The target was bacterial thioredoxin: MAENVLEFTDANFQSEVLEASEPVLVDFWAPWCGPCKMMMPTIEEIASDYSGRVRVGKLNTDENPGIASASSISAIPTVKLYKGGQVVETFVGVTPKERFAASLDSQL

The starting antibody Fv, numbered sequentially along each chain, was: VH: EVQLVQSGAEVKKPGSSVKVSCKASGYDITESPMHWVRQAPGQGLEWIGEIYLAYGYWNYNQKFKDRATLTVDKSTSTAYMELSSLRSEDTAVYYCARWGSDARRPSINVIWGQGTLVTVSS VL: DIQMTQSPSSVSASVGDRVTITCKASQGIKKSLAWYQQKPGKSPKLLIYAANNLQSGVPSRFSDSGSGTDFTLTISSLQPEDFATYFCQQLQDVPFTFGGGTKVEIK

Predicted starting complex, target first:
């Protein structure tokens, strides 16, 4: 059961991210992005550690240009933390687990 | 402006090694992945590998894994591709290419070097 | 490795003709495909990536379509400066393989 990391798309972003009642961490990535793949284990750990308290998912910017543009993504990897439909923090580049954890703890 | 300027053409004997340089200007060479691609005369393009020094990231086409070495020297802003145990079928133009996202869009943008002809003959 | 099969290998066409080039991936690559133009003696130039995202400065007569395994590049009205070889490249998984190329010759 791989329920920890969700897939976000142009089609489901409104309902799954913006209208979610809990905080949502969104990892913006692309298949050609080596550093995005390096960060993948960290995102999986965060998803596991915060299961039931924070929604964690990934958005492929090649497949979902609408949300990527609307989110002002200028570089990848970029992670955004949403709460109440608003971006409350943005992490640009490869980010250590501890920075995600500190930000999430502050929002819970 | 981002520019990639490669070293000049080389003629090598079978069994030797070649080290092609690619000098970057207009950006920090460590903050974007550098890719290497080759093109044999009259043939298509073949991806050799990539290096992204800021993150300690390397990835090679398995075909070249045992013979190719990619490095970056930050102090001279220069990337290198070394290919050992050369054979005649390694005769090709070797390109460096910087891949990265456009500042306005999270999309690939590719800047190519001018190419370096490596000829392997006895 | 994901193989990219490109066709035709060459085409001769007149100025103003519509030219269509196809690429087929050996397994699904979603929209992770780039198209390049290469003129003799020059390095490749990126035209389109990730389906329908034209690079800045590329004429609107260039377009592509496809998702999954089957992709096309279309030049709607061929111009003299479009004489070149065209390559596709998949960007889904390493090694990032290229198609064999299509040489477009202007009559």
């Amino acid at each position: 059961m791989a329920e920890n990391v969700l897939e976000f798309t142009d089609a489901n972003f409104q309902s799954e991210v913006l209208e979610a009642s809990e905080p949502v961490l969104v990892d913006f990535w692309a298949p050609w992005c080596g550093p995005c793949k390096m960060m993948m284990p960290t995102i999986e750990e965060i998803a596991s550690d915060y299961s039931g308290r924070v929604r964690v998912g990934k958005l492929n910017t090649d497949e979902n240009p609408g949300i990527a543009s609307a989110s002002s993504i200028s570089a990848i990897p970029t992670v955004k933390l949403y709460k109440g439909g608003q971006v409350v923090e943005t992490f640009v580049g490869v980010t250590p687990k501890e920075r995600f954890a500190a930000s999430l703890d502050s929002q819970l | 402006e981002v520019q990639l300027v490669q070293s000049g053409a080389e003629v090598k004997k079978p069994g030797s090694s070649v080290k092609v340089s690619c000098k970057a200007s207009g950006y920090d060479i460590t903050e974007s992945p550098m890719h290497w691609v080759r093109q044999a005369p009259g043939q298509g393009l073949e991806w050799i590998g990539e290096i992204y020094l800021a993150y300690g990231y390397w990835n090679y086409n398995q075909k070249f894994k045992d013979r190719a070495t990619l490095t970056v020297d930050k102090s001279t802003s220069t990337a290198y591709m070394e290919l050992s145990s050369l054979r005649s079928e390694d005769t090709a133009v070797y390109y460096c290419a910087r891949w990265g996202s456009d500042a306005r869009r999270p999309s690939i943008n590719v800047i190519w070097g001018q190419g370096t002809l490596v000829t392997v003959s006895s | 490795d994901i193989q990219m099969t490109q066709s035709p290998s060459s085409v001769s066409a007149s100025v103003g003709d519509r030219v269509t080039i196809t690429c087929k991936a050996s397994q699904g690559i979603k929209k992770s495909l780039a198209w390049y133009q290469q003129k003799p003696g020059k390095s490749p130039k990126l035209l389109i990536y990730a389906a329908n995202n034209l690079q800045s400065g590329v004429p609107s007569r260039f377009s592509d379509s496809g998702s999954g395994t089957d992709f096309t590049l279309t030049i709607s009205s061929l111009q003299p400066e479009d004489f070149a070889t065209y390559f596709c490249q998949q960007l889904q998984d390493v090694p990032f393989t290229f198609g064999g190329g299509t040489k477009v010759e202007i009559k």

All structures and binding effects described here came from computational prediction rather than measurement.

## Heavy-chain Y52D and Y57N

With heavy-chain Y52D and Y57N in place, the antibody was predicted to bind far more loosely than the starting design, which remained the template. Both tyrosines sat in CDR-H2, where Y52 had rested against target P35, and Y57 against target G34 and M38. The mutant could not be placed reliably on the target. Small polar side chains were probably poor partners for this nonpolar stretch of helix, although the two effects could not be separated.

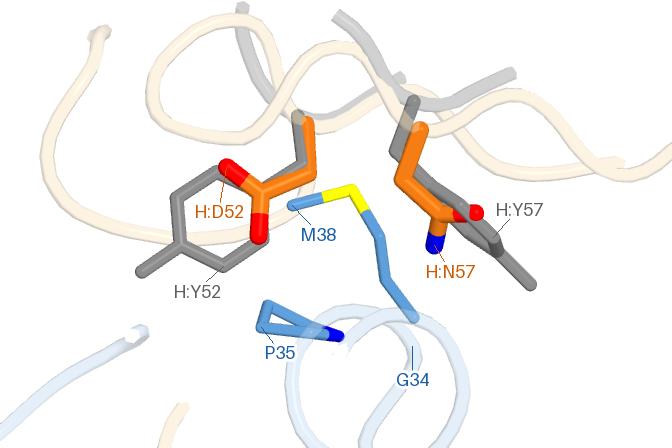
Heavy-chain Y52D and Y57N beside target G34, P35 and M38, with old side chains gray, new ones orange and target residues blue. The close-ups each come from a single predicted structure, whose polar contacts are dashed; a bond that most other predictions lack is treated as absent in the text.

## Heavy-chain R105E and P106Q

Predicted binding suffered with heavy-chain R105E and P106Q, and the template was kept. In CDR-H3, P106 had touched target A68, while R105 had no consistent partner. The mutant gave no trustworthy binding geometry. Removing proline may have loosened the loop and its small hydrophobic contact, but the neighboring charge reversal could also have mattered.

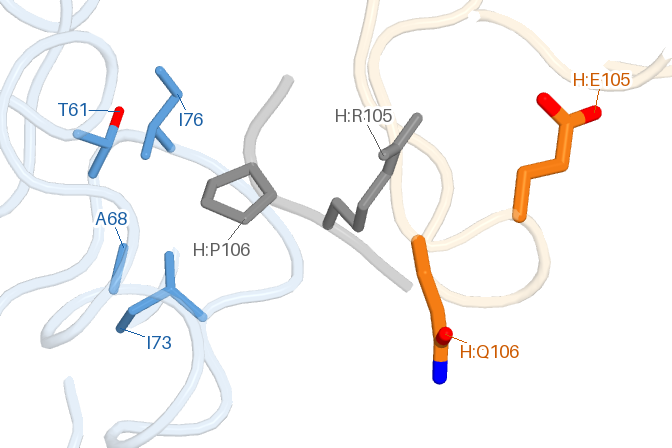
Heavy-chain R105E and P106Q, laid onto the earlier design's pose, near target T61, A68, I73 and I76.

## Heavy-chain Y55M

In the heavy-chain Y55M mutant, the modelled hold on the target was about the same, so the template retained tyrosine. That CDR-H2 ring had contacted target P35 and V94, whereas methionine reached P35, P77 and G93. Elsewhere, light-chain K31 and A50 lost their packing against target E63 and D62, respectively. A flexible hydrophobic side chain apparently made an adequate substitute for the ring.

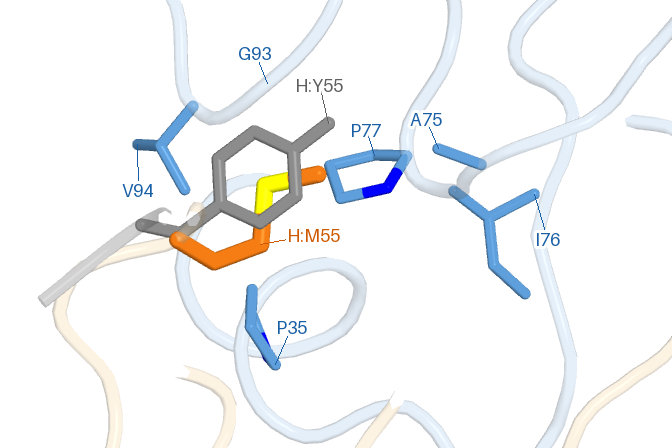
Heavy-chain Y55M, with the old binder laid onto the new pose, near target P35, P77, G93 and V94.

## Heavy-chain S101Y and light-chain V94S

Heavy-chain S101Y with light-chain V94S read as a gain in predicted affinity, and this mutant became the template. In CDR-H3, serine had only grazed target W32 and the S74–I76 loop; tyrosine settled against target T61, I73 and S74. Light-chain position 94 made no lasting contact before or after. Better filling of the space beside the target loop was the likeliest explanation, though neither mutation was tested alone.

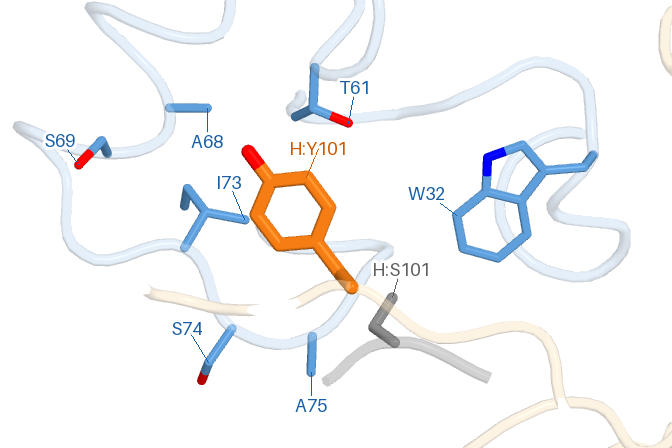
Heavy-chain S101Y among target W32, T61, I73, S74 and A75.

## Heavy-chain Y55I and light-chain F96Y

With heavy-chain Y55I and light-chain F96Y, computed affinity decreased relative to the template, and both were dropped. In this template, heavy-chain Y55 had covered target P35, P77, G93 and V94. Isoleucine kept only P35 and G93, and heavy-chain Y52 lost its contact with target P35. In CDR-L3, Y96 turned a faint touch on target W32 into packing and a hydrogen bond to its backbone. That bond seemingly could not offset the thinner CDR-H2 coverage.

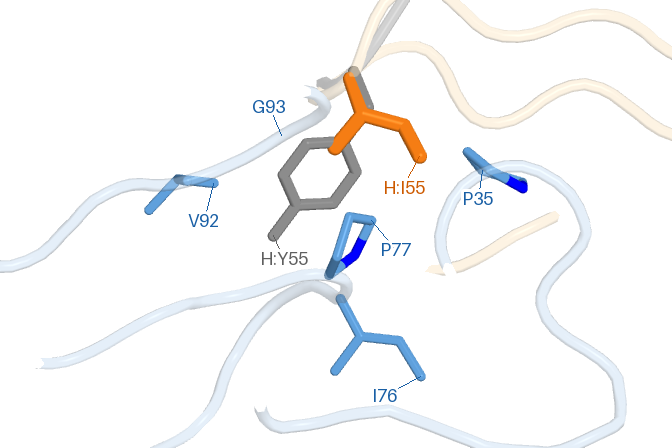
Heavy-chain Y55I, with the old binder laid onto the new pose, near target P35, P77 and G93.

## Heavy-chain Y52F and light-chain F96L

Heavy-chain Y52F with light-chain F96L gave a far worse predicted binder, and the template stood. Heavy-chain F52 still met target P35 but, lacking a hydroxyl, lost tyrosine's hydrogen bond to the backbone of target I76. Light-chain L96 gave up phenylalanine's marginal contact with target W32. Either loss could have contributed.

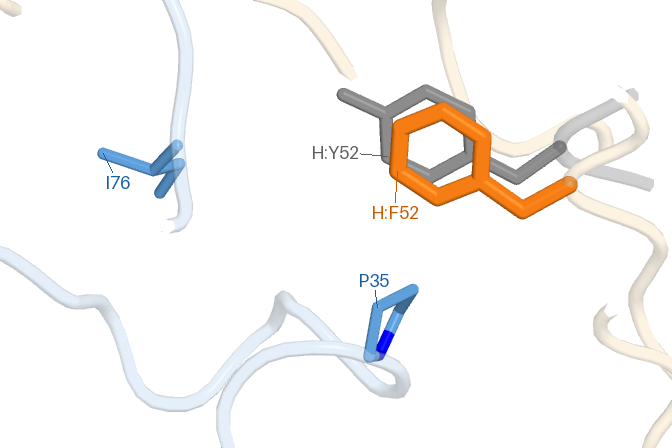
Heavy-chain Y52F beside target P35 and I76.

## Heavy-chain Y101L

Once heavy-chain Y101L was introduced, the antibody was predicted to bind much as before, so Y101 stayed. Tyrosine had lain against target T61, I73 and S74, while leucine lay against W32, S74, A75 and I76. This single mutation suggested that suitably shaped hydrophobic bulk could serve here without an aromatic ring.

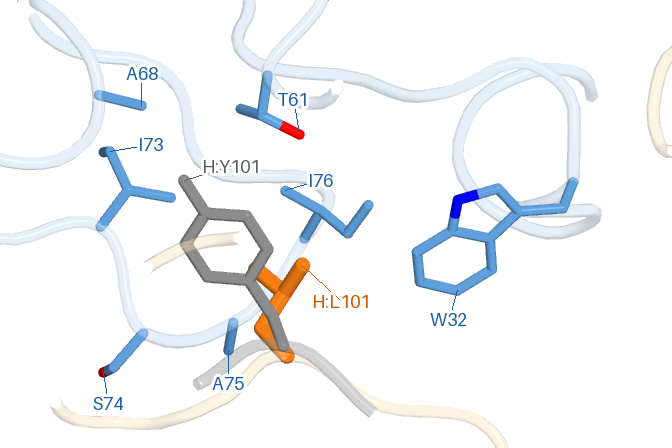
Heavy-chain Y101L among target W32, T61 and I73 through I76.

## Heavy-chain Y57H and light-chain D93E

Modelled binding was essentially unaffected by heavy-chain Y57H and light-chain D93E, and neither was carried forward. Histidine preserved the contacts with target G34 and M38 but not P35, while heavy-chain Y55 picked up target M38. In CDR-L3, either acidic residue only brushed target K37. A smaller ring at heavy-chain position 57 appeared able to cover enough of the helix.

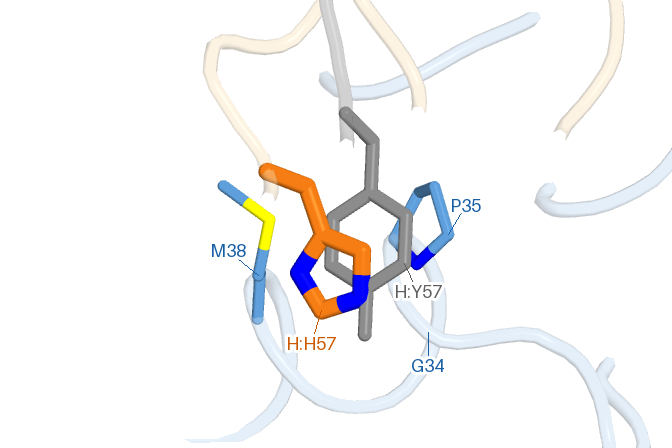
Heavy-chain Y57H beside target G34, P35 and M38.

## Light-chain S32I

In the light-chain S32I mutant, the predicted hold on the target was weaker, and the template kept serine. This CDR-L1 residue had scarcely reached target P31, whereas isoleucine packed against it. The added contact did not explain the loss, a reminder that more packing need not mean a better design.

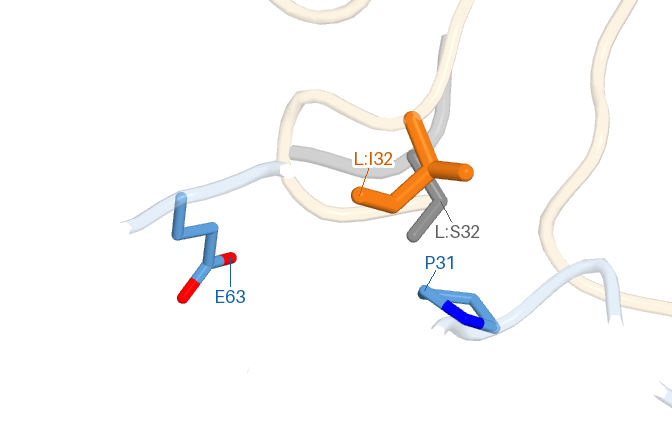
Light-chain S32I near target P31 and E63.

## Light-chain K30R

Light-chain K30R came out as a large gain in expected affinity and entered the template. The CDR-L1 lysine had lacked a steady partner in the preceding template, but arginine formed salt bridges with target E7 and E63. Both side chains are positive, so geometry probably made the difference: arginine's longer reach and broad guanidinium group can help it engage two carboxylates at once.

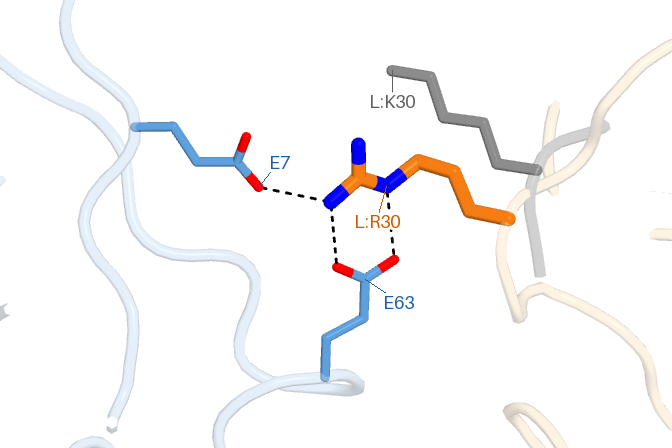
Light-chain K30R with target E7 and E63.

## Heavy-chain Y101I and light-chain L91N

With heavy-chain Y101I and light-chain L91N, computed affinity fell below that of the template, which was retained. Heavy-chain Y101 had by now spanned target W32 and I73 through I76, hydrogen bonding to the I73 backbone. Isoleucine kept only W32, S74 and I76. In CDR-L3, N91 still packed against target W32 and added a backbone-to-backbone hydrogen bond with it.

CDR-H3 contacts also shifted: P106 traded target P65 for S69 and I73, A103 left target S74, and I108 gained a backbone hydrogen bond to target D62. Reduced loop coverage, or a polar side chain beside the target tryptophan, may have outweighed the new bonds.

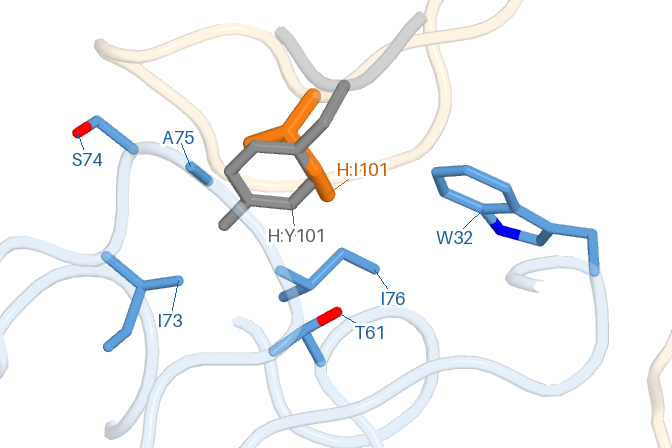
Heavy-chain Y101I among target W32 and I73 through I76.

## Heavy-chain Y52F and light-chain R30K

Heavy-chain Y52F with light-chain R30K made a worse binder in the prediction, and the pair was set aside. Either heavy-chain ring contacted target P35. Lysine kept the salt bridge to target E7 but merely leaned against E63. New contacts from light-chain K31 to target E63 and heavy-chain P106 to target S69 did not compensate. The missing salt bridge fitted the earlier preference for arginine, though Y52F may have shared the cost.

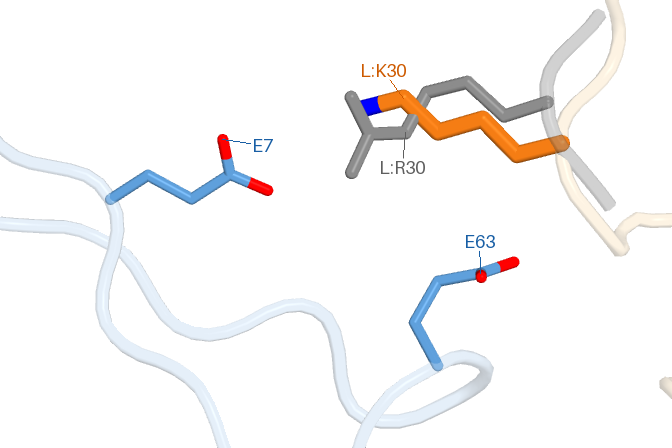
Light-chain R30K with target E7 and E63.

## Heavy-chain Y101W and P106Y

Carrying heavy-chain Y101W and P106Y, the antibody was predicted to bind more loosely, so the template did not change. Tryptophan added target T61 to tyrosine's contacts but lost the hydrogen bond to target I73. Heavy-chain Y106 met target A68, S69 and I73, where proline had met P65 and A68. Light-chain L91 and F96 both lost contact with target W32, suggesting that the bulkier CDR-H3 disturbed the neighboring fit.

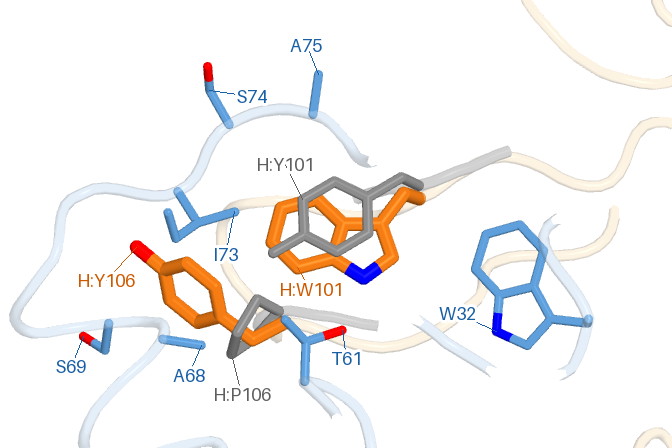
Heavy-chain Y101W and P106Y near target W32, T61, A68, S69 and I73.

## Heavy-chain P33A and A54K

Predicted binding improved with heavy-chain P33A and A54K, and both joined the template. Neither position 33 in CDR-H1 nor position 54 in CDR-H2 touched the target consistently, before or after, so contacts offered no explanation. An indirect effect on loop shape or electrostatics was possible.

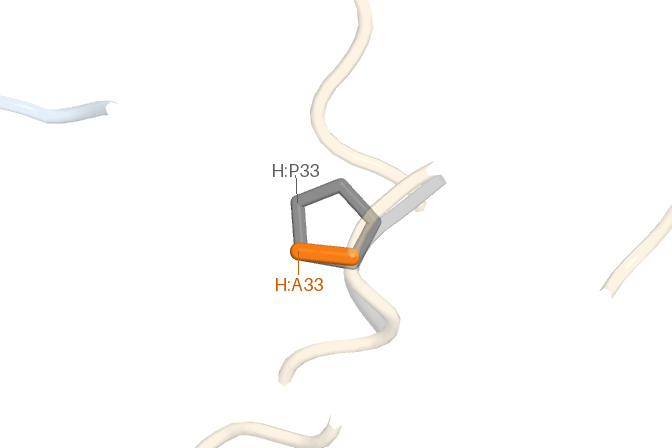
Heavy-chain P33A, with no target residue close enough to be drawn.

## Heavy-chain Y57S and Y101N

In the mutant with heavy-chain Y57S and Y101N, the modelled hold was far weaker, and the template was kept. Serine hardly reached target M38, where tyrosine had covered G34 and M38. Asparagine hydrogen bonded to the backbone of target I76 but surrendered the broad packing and the I73 bond.

Heavy-chain Y55, A103 and P106 also lost target G93, S74 and P65, respectively, although heavy-chain P106 gained target I73 and light-chain Q92 gained target P31. Shrinking both rings probably removed too much complementary surface.

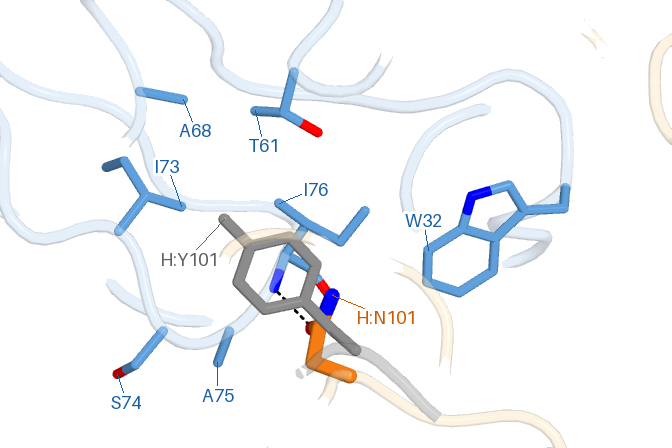
Heavy-chain Y101N among target W32 and I73 through I76.

## The final design and what the target favored

The best design carried heavy-chain P33A, A54K and S101Y with light-chain K30R and V94S. It had a confidently modelled interface and was predicted to bind far better than the start.

Its sequence was: VH: EVQLVQSGAEVKKPGSSVKVSCKASGYDITESAMHWVRQAPGQGLEWIGEIYLKYGYWNYNQKFKDRATLTVDKSTSTAYMELSSLRSEDTAVYYCARWGYDARRPSINVIWGQGTLVTVSS VL: DIQMTQSPSSVSASVGDRVTITCKASQGIRKSLAWYQQKPGKSPKLLIYAANNLQSGVPSRFSDSGSGTDFTLTISSLQPEDFATYFCQQLQDSPFTFGGGTKVEIK

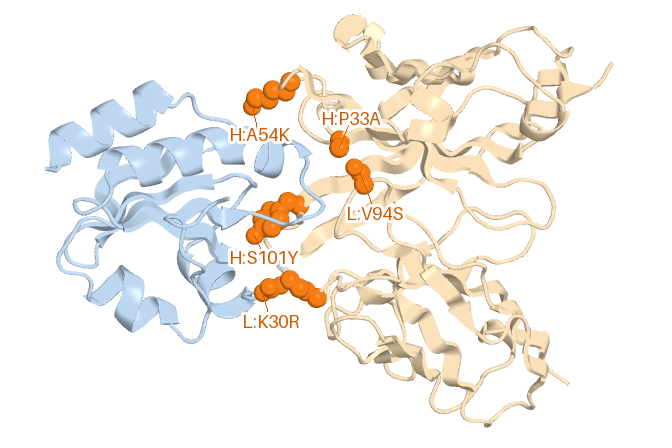
The whole final complex, with the target pale blue, the binder pale orange and side chains that differ from the start as orange spheres.

The predictions favored broad packing over two target surfaces. Heavy-chain Y52, Y55 and Y57 covered the helix around target G34, P35 and M38. Methionine was tolerated at heavy-chain position 55 and histidine at 57, whereas every mutant replacing Y52 fared worse, always alongside a second mutation. Against target W32 and the I73–I76 loop, heavy-chain position 101 did best with tyrosine or leucine. Heavy-chain W99 and I108 and light-chain Y49, L91 and F96 completed a largely hydrophobic surround for that tryptophan.

For the target's acidic E7 and E63, the predictions favored arginine at light-chain position 30, the clearest effect of any single mutation. The final model also paired light-chain D93 with target K37 in a salt bridge, and light-chain Y49 with target D62 in a hydrogen bond.

The predictions argued against isoleucine at light-chain position 32 and, on the evidence of paired mutations, against replacing the contacting heavy-chain tyrosines with small polar residues or enlarging heavy-chain positions 101 and 106 together.